# Antibody changes against an Actinoplanes tail assembly chaperone

The target is the tail assembly chaperone of Actinoplanes rishiriensis, possibly a single domain of it: MPSFSLDDIRCAAEAKYGSTDIDLGSRIVKLLNPLRLPKTRRLALVAVQEKLNTEGADQEALLSEALTLVAESSPAAKALMSAVGDDLAVLVEIFARYSEGTQAGEASPSAG

The starting antibody Fv, numbered sequentially along each chain: VH: EVQLVESGGGLVQPGGSLRLSCAASGFTFSKYYMSWVRQAPGKGLEWVSLILDERLIRYADSVKGRFIISRDNSKNTLYLQMNSLRAEDTAVYYCARLLNFRGLDVWGQGTTVTVSS VL: DIQLTQSPSFLSASVGDRVTITCRASQGFLANFAWYQQKPGKAPKLLIYGAKNLQSGVPSRFSGSGSGTEFKLTISSLQPEDFATYYCQQINWGFRITFGQGTRLEIK

Here is the predicted structure of the unmutated complex.
Amino acid sequence: MPSFSLDDIRCAAEAKYGSTDIDLGSRIVKLLNPLRLPKTRRLALVAVQEKLNTEGADQEALLSEALTLVAESSPAAKALMSAVGDDLAVLVEIFARYSEGTQAGEASPSAG
Amino acid sequence: EVQLVESGGGLVQPGGSLRLSCAASGFTFSKYYMSWVRQAPGKGLEWVSLILDERLIRYADSVKGRFIISRDNSKNTLYLQMNSLRAEDTAVYYCARLLNFRGLDVWGQGTTVTVSS
Amino acid sequence: DIQLTQSPSFLSASVGDRVTITCRASQGFLANFAWYQQKPGKAPKLLIYGAKNLQSGVPSRFSGSGSGTEFKLTISSLQPEDFATYYCQQINWGFRITFGQGTRLEIK
């Protein structure tokens, strides 16, 4: 009967559900695949999606919140947000790369 | 009442250029993202381009490098400069208003572009 | 870009029928979904936004459901004026838009 260490399983998950990496020059900030996020952050991200559907939503604030939710750590989130500042075009371009490069659950729904 | 009216369509030869306009009224034009969507005869809808301002512009891959979206908020007008036109660009071109991530909630009636030799 | 595939491409139904149109996305995370109705010679009309929310002025017989990569538009009791082509659409958080290929609904 084969057994697998939890560390080996974590490495396999990281290889399969890779991050989107943003190079700030001074450091690299990892934006985690949603399947690698704790449940509370995944639920918070769903809540952001729902709020983005409302009329009058503050899109920039909501996308900024989402960025902090998907970053690998609070210090990474702060570094990224500081580098982005209030530049909406940069923020949206980051999400374009993250959204299209991230395959949360794709293998499961499309494999059936 | 919220209204979008496209103009500038017509017949043009391959390799030619054409500029579409979309006049907006009944809302604060500068607060909304604006989009062009086209529909070839007998075909489905195809997104073309989106703009909020000069820094936030998006193009479909099929038109990138050939089409230029712009807006003049003082005239409440959206533009689409179409260059290096091809037969596959033949379509009705719709101007549409984007309400955040909700979708394209207001559409014009469309203007027809025909690219034919 | 996210690919959207609608099924069926063509549907024939009677007045009063319950009709369901399905849209499958190549990926669904960080994207918002909408449904549009288009009648011949007319511009499309927004019906449903955020997968499930009814646009103002749209009759309550229209509803949307789904999450992830599969979304459905349902007409609970088909009316003669519902003869149209229906499109699903996504917009991702990078403001790129794609449409499904369309479903033409004819009344028997």
């Amino acid at each position: 009967m084969p057994s697998f260490s939890l560390d080996d399983i974590r490495c396999a998950a990281e290889a399969k559900y890779g991050s989107t990496d943003i190079d700030l020059g001074s450091r690299i900030v990892k934006l985690l695949n949603p399947l690698r996020l704790p449940k509370t952050r995944r639920l918070a991200l769903v809540a952001v999606q729902e709020k983005l559907n409302t009329e009058g939503a503050d899109q920039e604030a909501l996308l900024s919140e989402a960025l902090t939710l998907v970053a690998e750590s609070s210090p990474a989130a702060k570094a990224l947000m500081s580098a982005v500042g209030d530049d909406l075009a940069v923020l949206v371009e980051i999400f374009a790369r993250y959204s299209e490069g991230t395959q949360a659950g794709e293998a499961s729904p499309s494999a059936g | 009442e919220v209204q979008l009216v496209e103009s500038g369509g017509g017949l043009v030869q391959p390799g030619g250029s054409l500029r579409l306009s979309c006049a907006a009224s009944g809302f604060t034009f500068s607060k909304y993202y604006m989009s062009w969507v086209r529909q070839a005869p007998g075909k489905g809808l195809e997104w073309v381009s989106l703009i909020l301002d000069e820094r936030l512009i998006r193009y479909a891959d099929s038109v990138k490098g050939r089409f230029i979206i712009s807006r003049d908020n003082s005239k409440n007008t959206l533009y689409l400069q179409m260059n290096s036109l091809r037969a596959e660009d033949t379509a009705v071109y719709y101007c549409a208003r984007l309400l955040n991530f909700r979708g394209l909630d207001v559409w014009g009636q469309g203007t027809t572009v025909t690219v034919s030799s | 870009d996210i690919q959207l595939t609608q099924s069926p491409s063509f549907l024939s139904a009677s007045v009063g029928d319950r009709v369901t149109i399905t849209c499958r996305a190549s990926q669904g995370f960080l994207a918002n979904f909408a449904w549009y109705q288009q009648k011949p010679g007319k511009a499309p009309k927004l019906l449903i936004y955020g997968a499930k929310n009814l646009q103002s002025g749209v009759p309550s017989r229209f509803s949307g459901s789904g999450s992830g990569t599969e979304f459905k538009l349902t007409i609970s009791s088909l009316q003669p004026e519902d003869f149209a082509t229906y499109y699903c659409q996504q917009i991702n958080w990078g403001f790129r838009i794609t449409f499904g290929q369309g479903t033409r609904l004819e009344i028997k």

None of these antibodies was made or assayed; all structures and binding effects are predictions.

## Light Trp93Phe

What does a smaller ring do in CDR-L3? Predicted binding is about the same, so the starting design remains the current lead. Tryptophan lies against target Leu45, Val48, Gln49, Leu52, Leu63, Ala66 and Phe95, a mostly hydrophobic helical surface. Phenylalanine gives up Leu45 and Val48, but gains elsewhere, such as heavy Phe101 reaching target Leu63, may compensate.

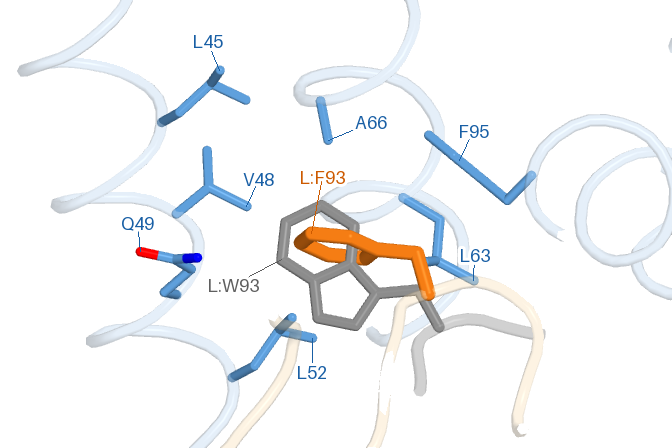
Light Trp93Phe near target Gln49, Leu52, Leu63 and Phe95, with the old side chain gray, the new one orange and target residues blue. Only one of the repeated predictions is pictured each time, with dashes for its possible hydrogen bonds; the text follows the consensus of the predictions, so the two can differ.

## Light Tyr49Leu

How does leucine fare at this framework position? The change is computed to be unfavorable and is dropped. Tyrosine only grazes target Asn53, and the mutant cannot be placed reliably on the target, so contacts leave the cause open.

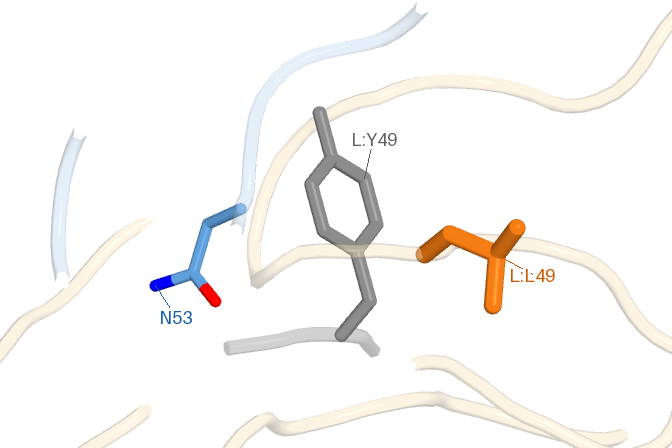
Light Tyr49Leu beside target Asn53.

## Light Gly50Leu

What follows from adding a side chain in CDR-L2? Predicted binding hardly moves, and glycine stays. Leucine rests against target Asn53, which glycine only skims, while light Trp93 loses target Leu45. A hydrocarbon probably gains little from a polar amide.

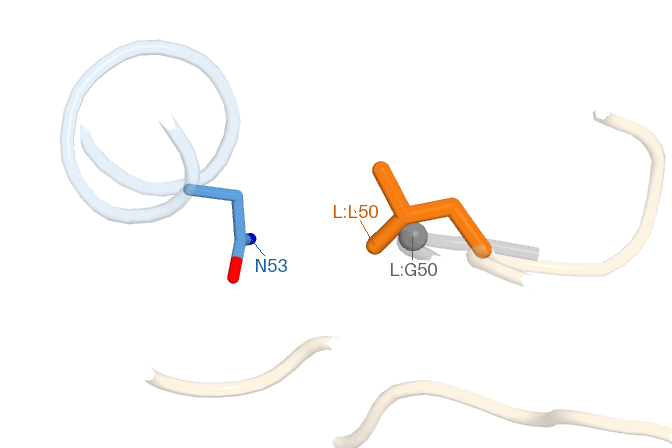
Light Gly50Leu beside target Asn53.

## Heavy Phe101Val

How does valine compare with phenylalanine in CDR-H3? The change is computed to be roughly neutral and is not kept. Contact with target Leu52 becomes marginal, and heavy Asn100 loses its hydrogen bond to target Gln59. New contacts from light Gln27 and Gly28 to target Glu106 may offset this.

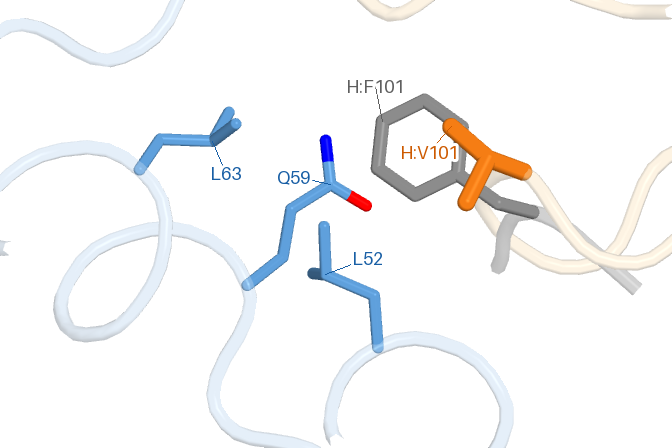
Heavy Phe101Val with target Leu52, Gln59 and Leu63.

## Heavy Arg102Ser

What happens when this CDR-H3 position loses its charge? Predicted binding is similar, and the current lead stands. Arginine forms a salt bridge with target Glu55 and a hydrogen bond to the backbone of target Asn53; serine merely brushes Asn53. These bonds seem dispensable, perhaps because water competes for them.

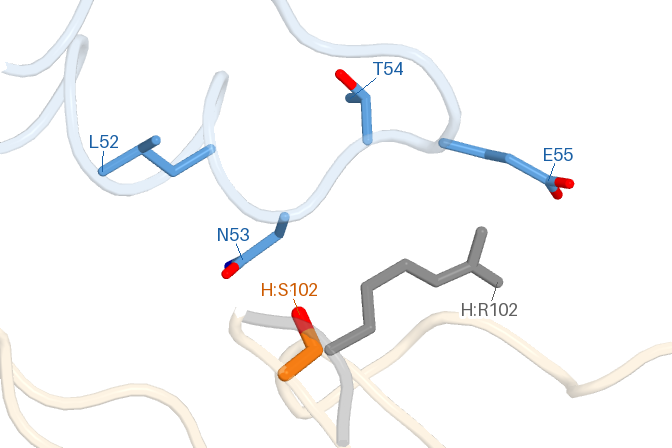
Heavy Arg102Ser with target Asn53 and Glu55.

## Light Leu30Tyr + light Phe95His

What do more polar side chains do in CDR-L1 and CDR-L3? The pair is computed to be about neutral and is set aside. Tyr30 loses leucine's contacts with target Tyr98 and Ser99, and His95 only skims target Gln59 and Val92, whereas phenylalanine sat against Val92. Light Phe29 picks up target Ser99, but the contacts do not fully explain the tolerance.

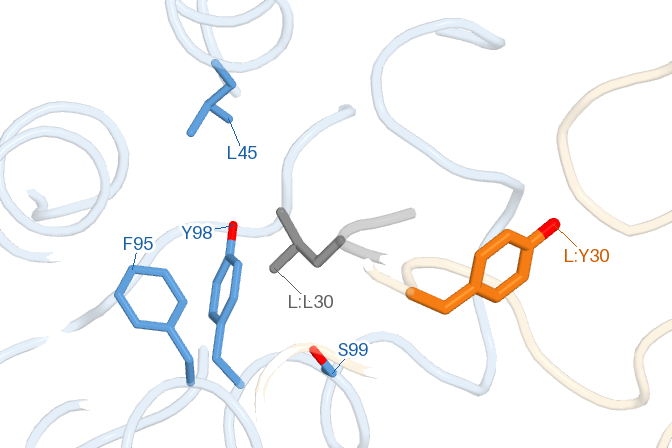
Light Leu30Tyr with target Tyr98 and Ser99.

## Heavy Phe101Tyr

What does a hydroxyl on this CDR-H3 ring do? It is predicted to boost binding, and the mutant becomes the current lead. Both rings lie against target Leu52, and no new bond accounts for the gain. Tyrosine may suit a spot where nonpolar and polar target residues meet.

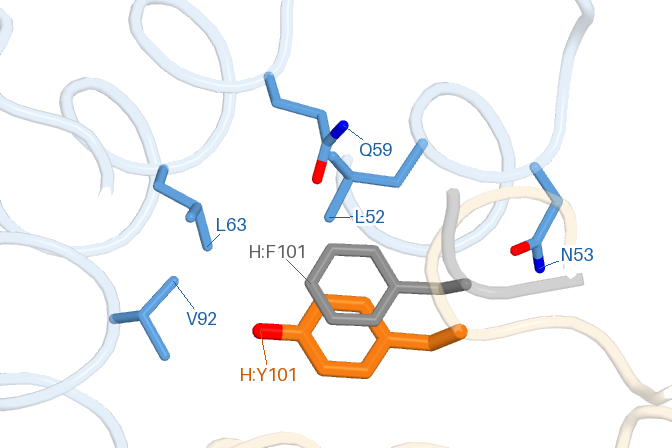
Heavy Phe101Tyr with target Leu52, Asn53 and Gln59.

## Light Gln27Asn + light Gly28Ser

How does CDR-L1 respond to a shorter amide and a replaced glycine? Predicted binding is weaker, so neither is kept. Asn27 still meets target Gln103, but Ser28 loses the hydrogen bond that glycine's backbone made to that residue. The loop may need glycine's flexibility, although either change could be responsible.

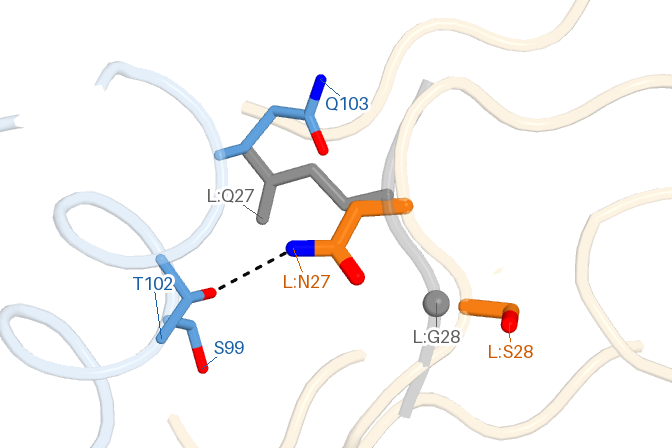
Light Gln27Asn + Gly28Ser near target Gln103, with the old binder laid onto the new pose.

## Light Trp93Phe with heavy Tyr101 present

How does this CDR-L3 change behave in the current lead? Here it is predicted to diminish binding, and tryptophan stays. Both rings contact target Gln49, Leu52 and Phe95, with phenylalanine trading Ser99 for Leu63. That trade does not obviously explain the loss, but the earlier neutral result suggests that context matters.

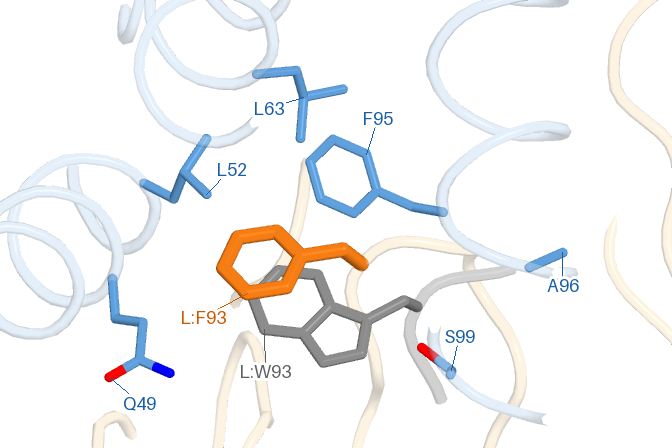
Light Trp93Phe with target Leu52, Leu63, Phe95 and Ser99.

## Heavy Asn100Asp + light Phe29Tyr

What comes of a negative charge in CDR-H3 and a hydroxyl in CDR-L1? Predicted binding is much weaker, and the pair is discarded. Asp100 keeps the hydrogen bond to target Gln59. Tyr29 retains target Pro34 and Leu45 and adds Val46, but leaves Phe95, Tyr98 and Ser99. The displaced ring may be costly, as may an acid near target Glu55; this mutant cannot separate them.

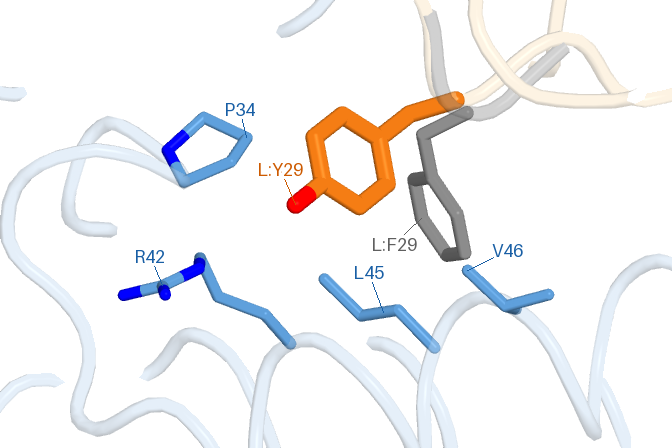
Light Phe29Tyr with target Pro34, Leu45 and Val46, with the old binder laid onto the new pose.

## Heavy Tyr33Trp + heavy Asn100Pro

What about a larger ring in CDR-H1 and proline in CDR-H3? The pair is computed to be strongly unfavorable and is dropped. Both original residues hydrogen-bond to target Gln59, and the mutant has no dependable pose. Proline cannot donate a hydrogen bond and tryptophan lacks the hydroxyl, so disruption around Gln59 is plausible.

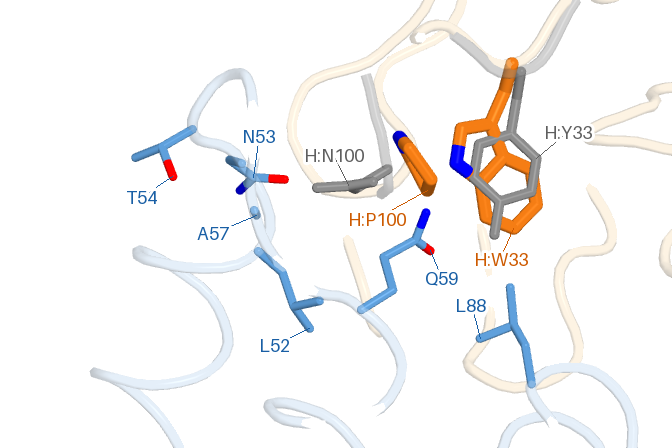
Heavy Tyr33Trp + Asn100Pro near target Gln59, with the mutant laid onto the earlier design's pose.

## Light Ala31Arg

What does a long, positive side chain do in CDR-L1? Predicted binding is essentially unchanged, and alanine remains. Either residue hydrogen-bonds to target Gln49 through its own backbone, and arginine's side chain finds no steady partner.

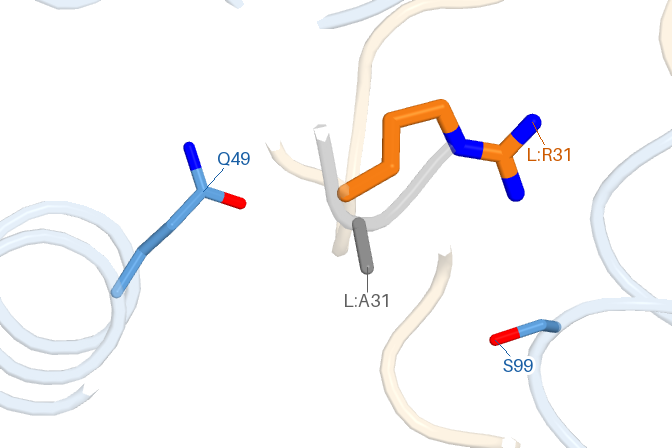
Light Ala31Arg with target Gln49 and Ser99.

## Heavy Leu56Phe + light Trp93Tyr

How do these aromatic replacements in CDR-H2 and CDR-L3 fare? They are predicted to diminish binding sharply and are not adopted. Leu56 had rested on target Leu88 and Val92, and Trp93 on the patch around target Leu52 and Phe95. The mutant's placement is uncertain, so crowding by Phe56 or burial of the Tyr93 hydroxyl are only possibilities.

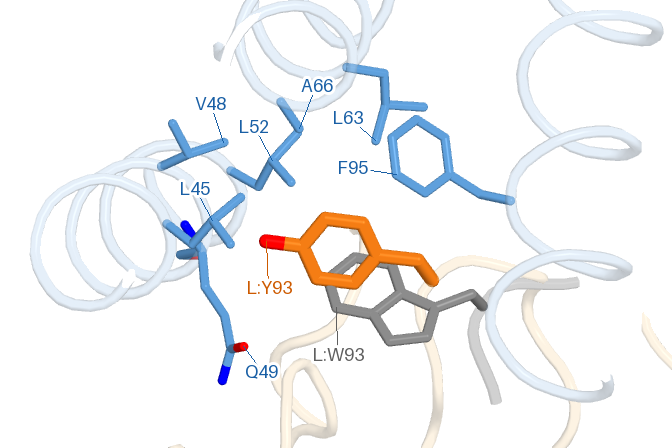
Light Trp93Tyr with target Leu52, Leu63 and Phe95.

## Heavy Tyr101Ser

What if this CDR-H3 residue keeps a hydroxyl without the ring? Predicted binding is far weaker, so tyrosine stays. Serine hydrogen-bonds to target Gln59 but abandons target Leu52, and the antibody shifts. Since valine roughly matched phenylalanine earlier, the position seems to need some nonpolar bulk, which a hydrogen bond does not replace.

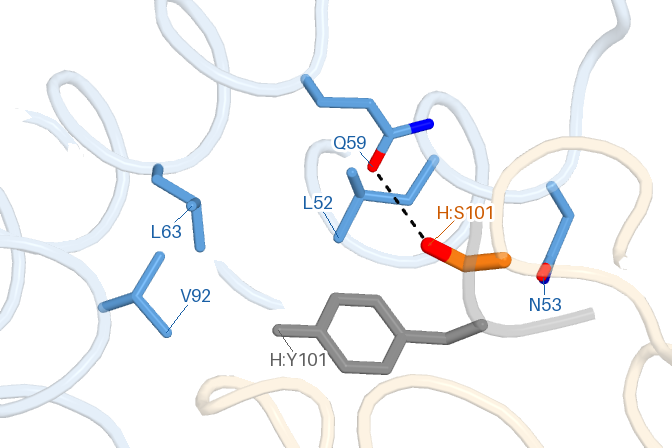
Heavy Tyr101Ser with target Leu52 and Gln59.

## Light Trp93Phe + light Phe95Leu

What happens when both CDR-L3 side chains shrink? The pair is computed to be favorable and gives the new current lead. Phe93 again trades target Ser99 for Leu63, while Leu95 preserves the contact with target Val92. Trp93Phe alone was unfavorable in the same background, so Phe95Leu makes the difference, perhaps by letting the loop settle better. Its effect without Phe93 is unknown.

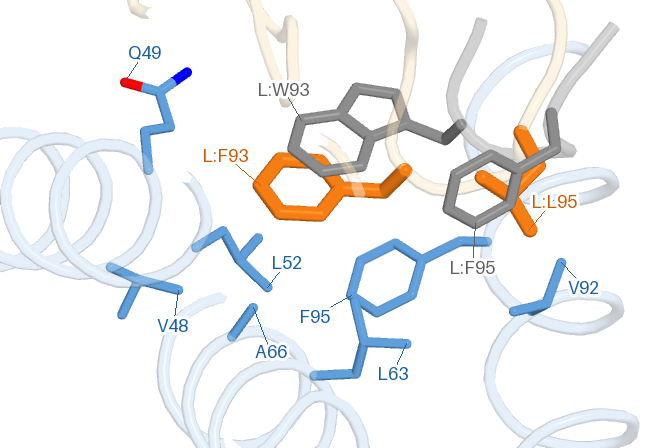
Light Trp93Phe + Phe95Leu with target Leu52, Leu63, Val92 and Phe95.

## Heavy Tyr101Asp + light Tyr49Val

What follows when aspartate in CDR-H3 and valine in the framework replace tyrosines? The mutant is computed to be highly unfavorable and is discarded. Tyr101 covers target Leu52, Gln59 and Leu63 in the current lead, whereas aspartate offers only a hydrogen bond to Gln59. Val49 loses tyrosine's contact with target Asn53. Both positions have suffered from single changes, so both may contribute.

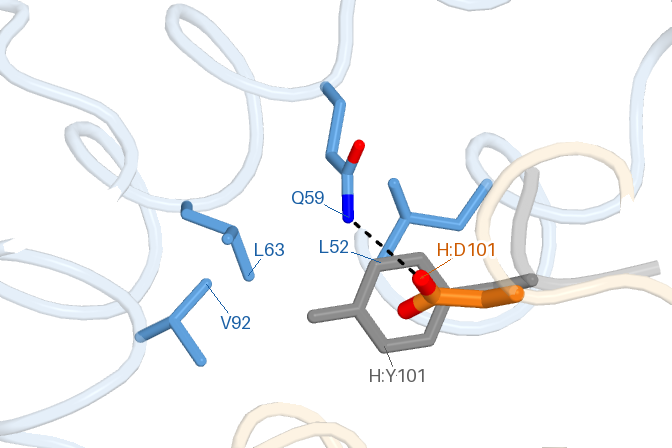
Heavy Tyr101Asp with target Leu52, Gln59 and Leu63.

## Heavy Leu52Met

How does a more flexible side chain do in CDR-H2? Predicted binding stays about level, and leucine is retained. It only grazes target Leu88, and methionine makes no lasting contact, so little seems to be at stake.

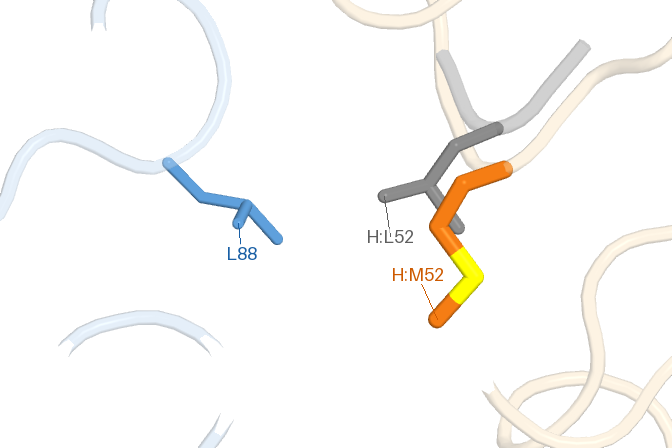
Heavy Leu52Met near target Leu88.

## Light Ala31Ser

What does a small polar residue do in CDR-L1? Predicted binding is stronger, and the change is kept. In the current lead, alanine only brushes target Gln49, Leu52 and Asn53. Serine restores the backbone hydrogen bond to Gln49, while light Leu30 gains target Leu45 and light Phe29 trades target Phe95 and Tyr98 for Arg42. Arginine made the same bond without benefit, so the gain may come from how the loop settles.

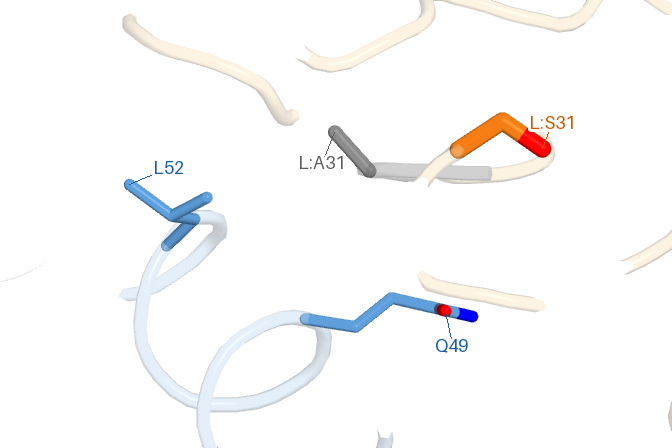
Light Ala31Ser with target Gln49 and Leu52.

## The resulting antibody

The best design carries heavy Phe101Tyr and light Ala31Ser + Trp93Phe + Phe95Leu. Its interface is modelled with confidence, and its predicted binding is much stronger than the starting design's.

Its sequence: VH: EVQLVESGGGLVQPGGSLRLSCAASGFTFSKYYMSWVRQAPGKGLEWVSLILDERLIRYADSVKGRFIISRDNSKNTLYLQMNSLRAEDTAVYYCARLLNYRGLDVWGQGTTVTVSS VL: DIQLTQSPSFLSASVGDRVTITCRASQGFLSNFAWYQQKPGKAPKLLIYGAKNLQSGVPSRFSGSGSGTEFKLTISSLQPEDFATYYCQQINFGLRITFGQGTRLEIK

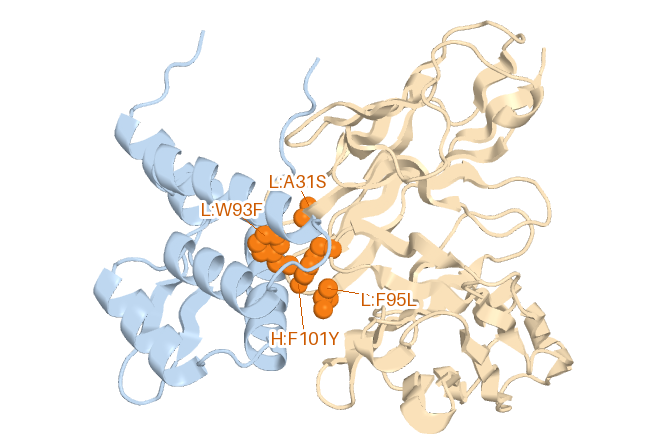
The final complex, with the target pale blue, the binder pale orange and side chains that differ from the start as orange spheres.

## What this target wants

The predictions favor nonpolar cover for the target's helices. Light Phe93 sits against target Val48, Gln49, Leu52, Leu63, Ala66 and Phe95, and does best paired with light Leu95 on target Val92. Heavy 101 favors tyrosine over target Leu52 and Gln59. Heavy Leu56 covers target Leu88, Ala89 and Val92, while light Phe29 meets target Pro34 and Arg42, and light Leu30 meets target Leu45, Phe95 and Tyr98.

Polar partners complete the modelled interface. Heavy Tyr33 and Asn100 hydrogen-bond to target Gln59, and the CDR-L1 backbone to target Gln49, with serine preferred at light 31. Heavy Arg55 and Arg58 pair with target Asp87 and Glu93, though neither was varied.

The predictions argue against small polar residues at heavy 101 and against aliphatic replacements for light Tyr49. They also disfavor the paired changes tried at light 27 and 28, heavy 100 and light 29, heavy 33 and 100, and heavy 56 and light 93, where individual blame is unresolved. Light 50 and heavy 52 and 102 appear more tolerant, but the changes tried there bring no predicted gain.